Q: A methionine sits at the start of a target strand, just past a short loop. How does the binder meet it? The target is an archaeal FeS cluster biogenesis domain-containing protein, and the design is an 83-residue minibinder.

Target: MEIRVGKGSVTIDDKILERVGKNFIVLKLTTESGPCTDAMCQIITTAEAEIKDSIDPDLLTFQLSGGYLAMDPAVYRSIDRGRQSVSIRAGRKSPLTVRNFSFVQ

Starting design: DPRFRPFEMPEELFDAIADEYRNRKPDRAEVTVRDRRGRRYDLVIRRDPEDPDVLTVDVFLIRDRDGRPVPVFLGTELFRLRQ

Backbone model:
């Protein structure tokens, strides 16, 4: 299933749509420390996906077949301004993975 | 839970950003850099207006299209300044 997100899109595997039911697939930014030089350290910004039964009211929401896709405004902005084709996939035994996301300020 | 990121910062770009800051400490700079494979990048370096210890870098890959340079926006990279 492909959802339009501003000028970009999010694609979600059908298996995930069955797993989410009436709940929320939540896309959130995460940051971590990356490599450093003597002058600076990279801040690595990624998006992570998780299925939750409730969400922060500040998140933007999109209707799925039965549940919802929810995201931080910064995730929306990145997909929209970057015109990105982001995909959410299920790992073999593990949580969701997000592909093709790039942070855009 | 593997975190996937489609663009990895080439070392040459990281070094160029650090050198630009170390030498000039600009509020805004534009730098052209080649990676080891000869691909050209334009970098727009700015200080974060809300956090003076953070640089933001918009990264553009320069592609040849019919003899014309065409920028392809790859995203924004963030850096925390040291010392």
């Amino acid at each position: 299933m492909e959802i339009r997100v501003g000028k970009g899109s999010v694609t979600i595997d059908d298996k995930i749509l069955e797993r989410v039911g009436k709940n929320f697939i939540v896309l959130k930014l995460t940051t971590e420390s990356g490599p450093c030089t003597d002058a600076m350290c990279q801040i690595i910004t990624t998006a992570e996906a998780e299925i939750k039964d409730s969400i922060d009211p500040d998140l933007l929401t999109f209707q799925l077949s039965g549940g919802y896709l929810a995201m931080d405004p910064a995730v929306y902005r990145s997909i929209d301004r970057g015109r990105q084709s982001v995909s959410i996939r299920a790992g073999r035994k593990s949580p969701l993975t997000v592909r093709n996301f790039s942070f855009v300020q | 839970d593997p975190r996937f990121r489609p663009f990895e910062m080439p070392e040459e770009l990281f070094d160029a950003i650090a050198d630009e800051y170390r030498n000039r400490k600009p509020d805004r700079a534009e730098v052209t850099v080649r990676d080891r494979r000869g691909r050209r990048y334009d970098l727009v370096i700015r200080r974060d207006p809300e956090d003076p210890d953070v640089l933001t870098v918009d990264v553009f890959l320069i592609r040849d299209r019919d003899g014309r340079p065409v920028p392809v926006f790859l995203g924004t990279e963030l850096f925390r300044l040291r010392q």

A: That methionine, target M40, is surrounded by F14, I17, A18 and Y21 from the binder's first helix and by F79 and L81 from its fourth strand. The same strand forms backbone hydrogen bonds with target C41, I43 and F103. All structures here are modeled, so read every effect on binding as a prediction rather than a measurement.

Q: What does L74V, in the binder's fourth strand, do?

A: The mutant ranks lower than the starting design, which remains the incumbent, the best design so far. Either side chain only grazes target S102. Farther away, binder T56 gains contact with target Q105, but binder R3 loses its salt bridges to target E32 and E48, and binder P6 leaves target N100. The cost may therefore be indirect.

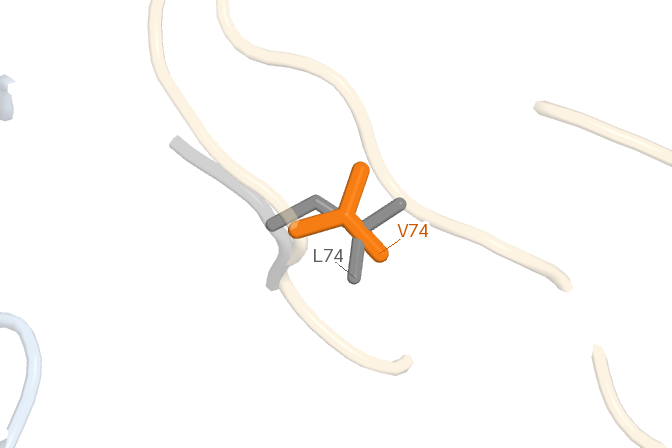
Binder edit L74V, with the old side chain gray and the new one orange; target residues, blue in these close-ups, are too distant to appear here. Each close-up shows one of several predicted models, with close polar atoms joined by dashes; the discussion ignores those that don't recur across predictions.

Q: What about D1E/F79K?

A: Predicted affinity is far lower. No reliable bound arrangement emerges. In the incumbent, binder D1 makes no lasting target contact, while F79 on the fourth strand lies against target M40, C41 and Q42. Putting a charge in place of that ring is the likelier culprit, though the edits are not separated.

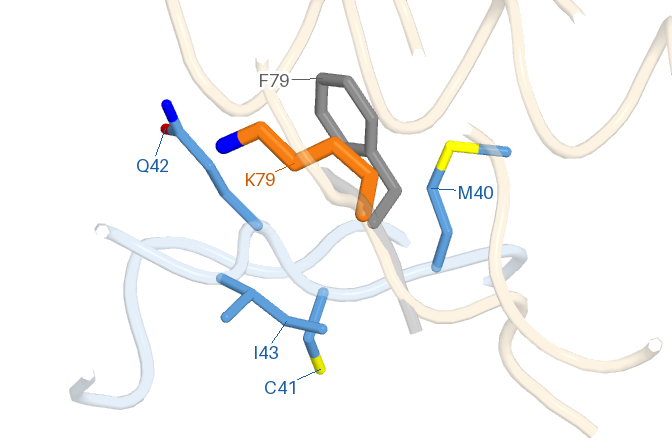
F79K with target M40, C41, Q42 and I43, the mutant superimposed on the earlier design's pose.

Q: How does F14S, in the first helix, fare?

A: It is predicted to destabilize the complex severely. The binder's phenylalanine covers target P35, C36, T37 and M40, and with serine the binder cannot be placed with confidence. A small polar group probably cannot replace so broad a nonpolar surface.

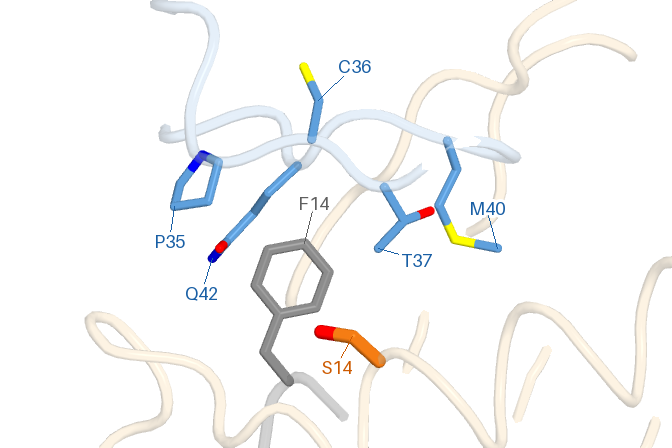
F14S beside target P35, C36, T37, M40 and Q42.

Q: And R5N, in the binder's N-terminal loop?

A: This edit is predicted to boost binding, and the mutant becomes the incumbent. Binder R5 rests on target I44, whereas N5 has no steady partner. Binder P6 now takes up I44 and forms a backbone hydrogen bond to target Q42. Binder R3 trades its salt bridges for a hydrogen bond to the backbone of target G82, and binder F4 leaves target R99. Removing the long arginine seems to let the loop settle more favorably.

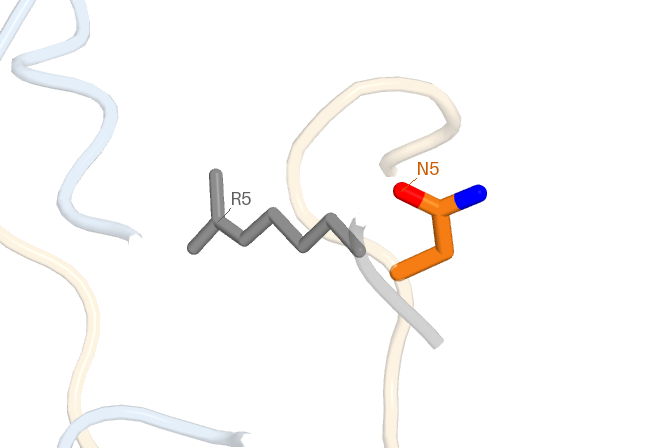
R5N, with the earlier binder superimposed on the mutant's pose and no target residue near enough to draw.

Q: What happens with R34E/D42R, in the binder's first and second strands?

A: The pair ranks lower. Neither position holds a target contact before or after, so the contacts offer no explanation. The two charge reversals might affect the binder's own sheet.

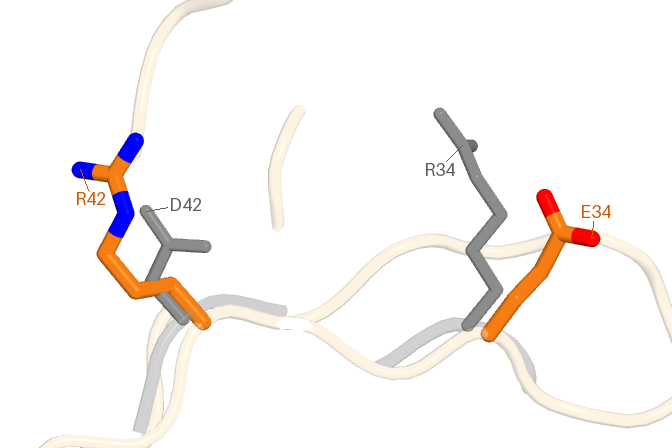
Binder edits R34E/D42R, with no target residue close enough to show.

Q: And F73A/R82K, in the fourth strand and the tail beyond it?

A: Together they are predicted to diminish binding. Alanine gives up the contact of binder F73 with target V104. Lysine keeps the arginine's hydrogen bonds to the backbone of target T37 and A39, but no longer leans on target C41. A hydrogen bond from binder D48 to target Q105 also disappears. Either edit could be responsible.

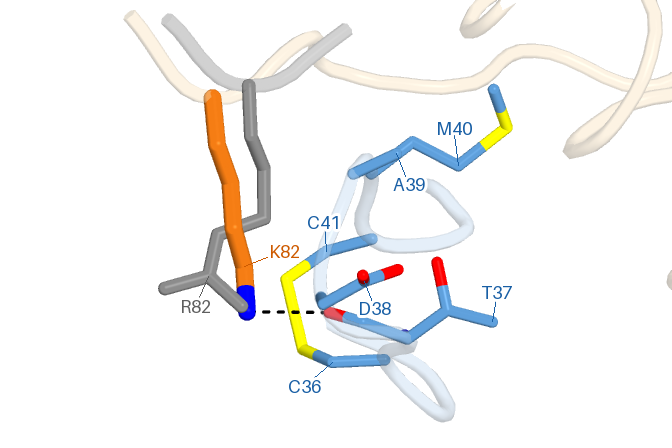
R82K with target C36, T37, D38, A39, M40 and C41.

Q: What comes of A18I/L81F, in the first helix and fourth strand?

A: The mutant ranks far lower, with no dependable placement on the target. Both original residues touch target M40, and both replacements are bulkier. They may overfill the space around the methionine.

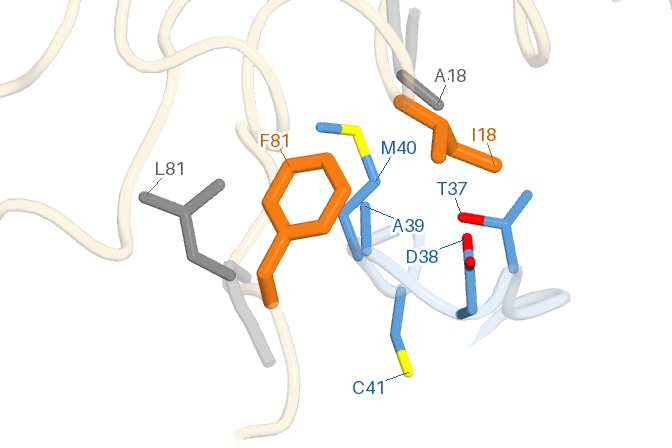
A18I/L81F overlaid on the earlier design's pose, with target T37, D38, A39, M40 and C41.

Q: Does M9L, in the loop before the helix, change anything?

A: It is predicted to be harmful. Leucine, like methionine, only brushes target Q42, while binder R3 loses its hydrogen bond to target G82. The branched side chain may shift the loop, but the local contact explains little.

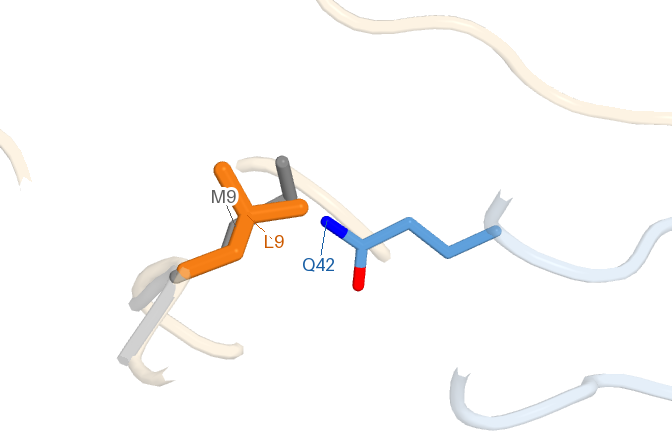
M9L near target Q42.

Q: How about F14L/R22V, both in the first helix?

A: Predicted affinity is much lower. Binder F14 spans target P35, C36, T37, M40 and Q42 in the incumbent, whereas leucine scarcely reaches the last two. Valine cannot keep the salt bridge from binder R22 to target D38 and only skims target A39. Binder Y21 and L81 also come off target M40, and binder R3 loses target G82. The whole cluster appears to loosen, though neither edit can be blamed alone.

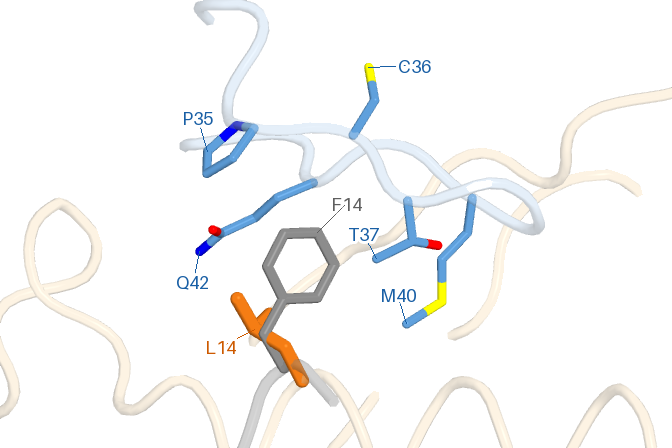
F14L alongside target P35, C36, T37, M40 and Q42.

Q: What does D48E, in a loop between binder strands, do?

A: It is predicted to destabilize the complex. Aspartate hydrogen-bonds to target Q105, while glutamate, with the same charge and one more carbon, hardly touches it. Side-chain length may matter for that bond. Binder Y21 and L81 also lose contact with target M40.

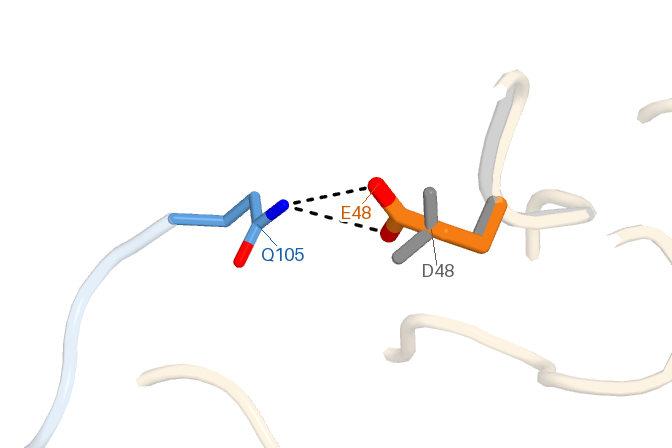
D48E near target Q105.

Q: And F79N, in the fourth strand?

A: This mutant ranks lower. Asparagine still meets target M40 but lacks the ring's contacts with target C41 and Q42. Binder Y21 and L81 leave M40, and binder D48 loses its bond to target Q105. New contacts, from binder F4 to target S102 and from binder E77 to target Q42, apparently do not compensate. The ring may help organize its neighbors around the methionine.

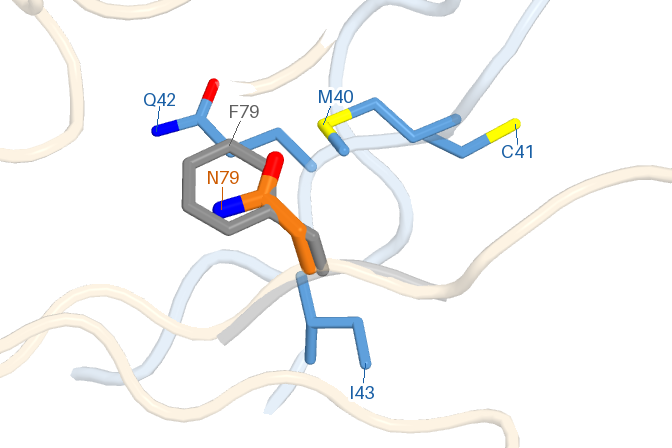
F79N with target M40, C41, Q42 and I43.

Q: What about D15T, in the first helix?

A: It is predicted to be harmless, ranking about level with the incumbent, and is not carried forward. Neither side chain has a lasting target contact, which plausibly explains the tolerance.

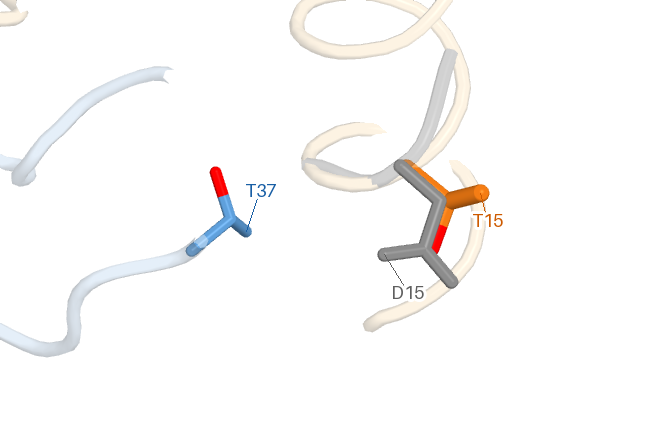
D15T with target T37.

Q: How does M9F, in the N-terminal loop, compare?

A: Predicted affinity is lower. The ring reaches target Q42 no better than methionine does, and binder D48 loses its hydrogen bond to target Q105. Taken with the leucine result, this hints that methionine's flexible, unbranched chain suits the loop.

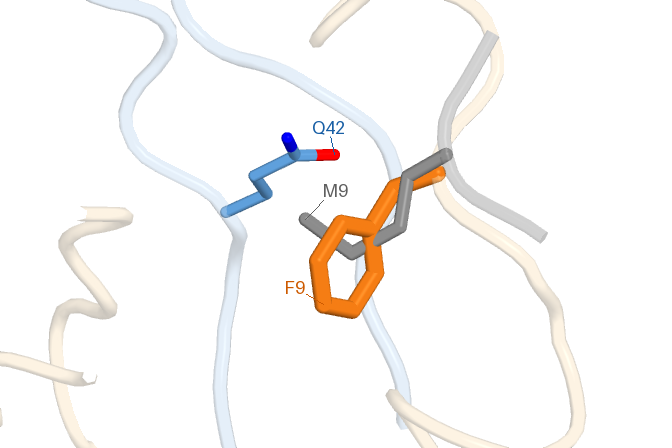
M9F beside target Q42.

Q: What is the effect of F7M/R80I, in that loop and the fourth strand?

A: The combination is predicted to diminish binding. Binder F7 lies across target E32, I44 and T46, and methionine retains only I44. Binder I80 preserves both the backbone hydrogen bond to target C41 and the contact with target I43. The visible loss is at position 7, although the strand edit may contribute.

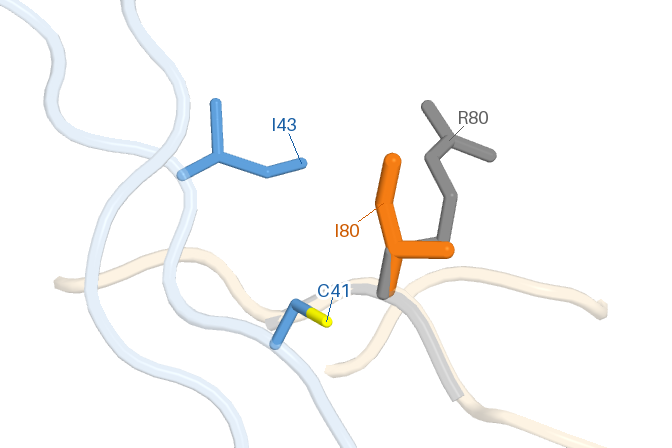
R80I with target C41 and I43.

Q: And E77Q, in the fourth strand?

A: It ranks higher, so E77Q joins R5N in the incumbent. Glutamate hydrogen-bonds to target Q42, while glutamine only grazes it in this model, so the contacts do not explain the gain. One possibility is that a neutral amide costs less than a carboxylate to shield from water.

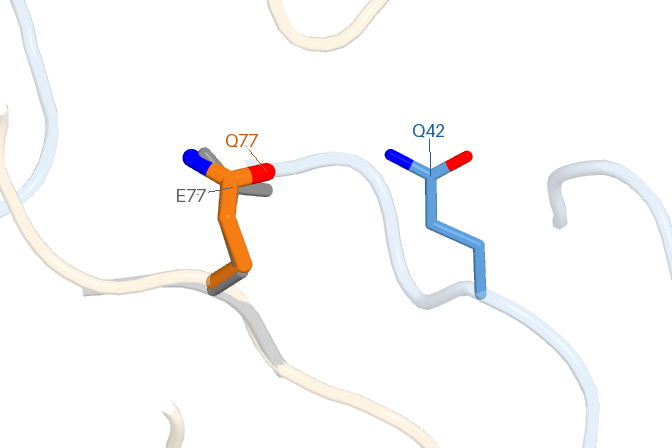
E77Q next to target Q42.

Q: How does D48A/L81F, in a loop and the fourth strand, turn out?

A: The pair is predicted to be harmful. Binder D48 touches target Q105 only lightly in this incumbent, and alanine loses even that. Binder L81 sits against target M40, whereas phenylalanine merely skims target A39 and M40. L81F is compatible with a bound arrangement here, which suggests that A18I contributes to the larger drop of A18I/L81F, though the backgrounds differ.

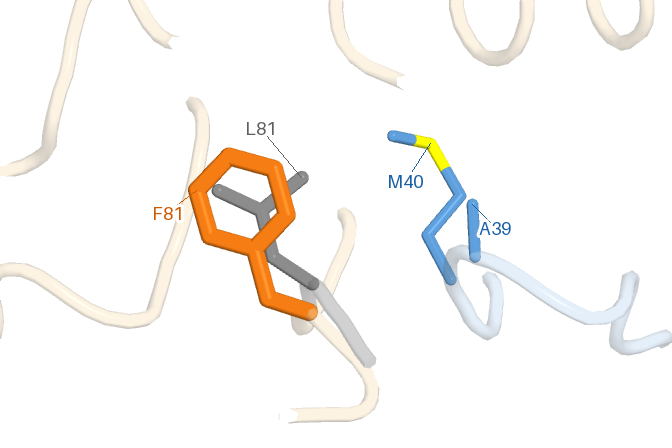
L81F beside target A39 and M40.

Q: What about Y21W/T56S, in the first helix and third strand?

A: Predicted affinity is higher, and both edits enter the incumbent. Tryptophan keeps the tyrosine's contact with target M40 and offers a broader ring. Serine hydrogen-bonds to target Q105, which threonine only brushes. Better cover for the methionine, the new bond, or both could account for the gain.

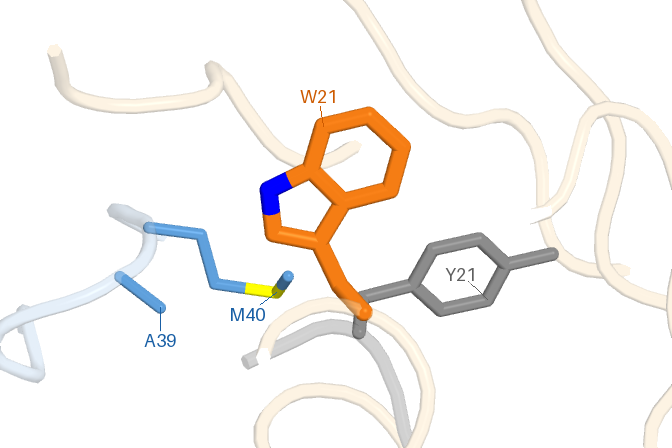
Y21W with target A39 and M40.

Q: And M9Y/S56Q, in the N-terminal loop and third strand?

A: This mutant ranks lower. Binder M9 rests against target Q42 in the incumbent, and tyrosine loses that contact. Glutamine touches target Q105 without making the serine's hydrogen bond. Binder P6 also lets go of target Q42 and I44, and binder F7 of target E32. A disturbed loop would fit the other edits at position 9, but the lost bond may matter too.

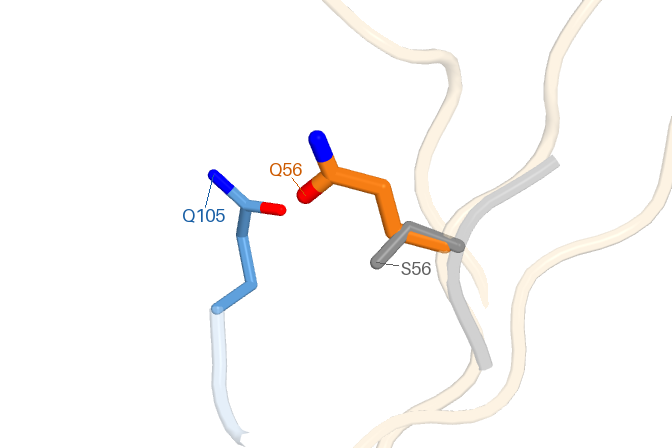
S56Q near target Q105.

Q: Which design comes out best overall?

A: The one carrying R5N/Y21W/T56S/E77Q. It ranks far higher than the start, and its interface is predicted with confidence.

Final design: DPRFNPFEMPEELFDAIADEWRNRKPDRAEVTVRDRRGRRYDLVIRRDPEDPDVLSVDVFLIRDRDGRPVPVFLGTQLFRLRQ

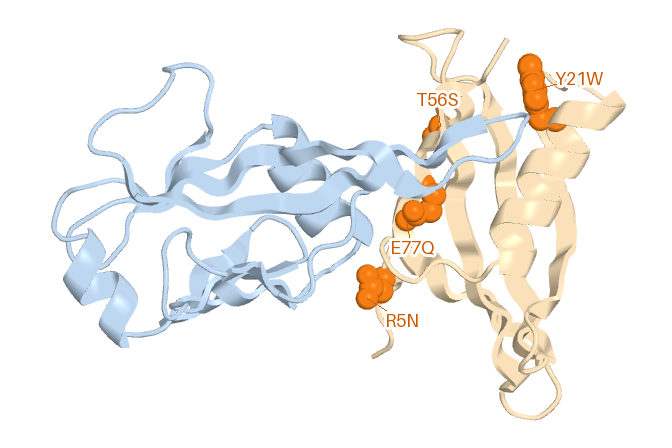
The whole final complex, with the target pale blue, the binder pale orange and the side chains of R5N/Y21W/T56S/E77Q as orange spheres.

Q: So what does this target want from a binder?

A: The predictions favor a fitted nonpolar pocket around target M40, with aromatic rings at binder positions 14, 21 and 79 and with I17, A18 and L81 completing it. Single edits give the clearest support for F14 and F79. Beside the pocket, binder T76, L78, R80 and R82 pair backbone to backbone with target F103, I43, C41 and A39, and binder R22 offers a positive charge to target D38.

At the edges, the models favor short polar side chains, binder D48 and S56, facing target Q105, and neutral Q77, which hydrogen-bonds to target Q42 in the final complex. The binder's N-terminal loop ranks best with asparagine at 5, a ring at 7 and methionine at 9. The preferences at 7, 18, 21, 22, 56 and 81 come from paired edits and are less certain.

The predictions argue against shrinking F14, putting polar or charged groups at 79, adding bulk at 18 and 81 together, and assuming that conservative edits such as L74V or D48E carry no cost.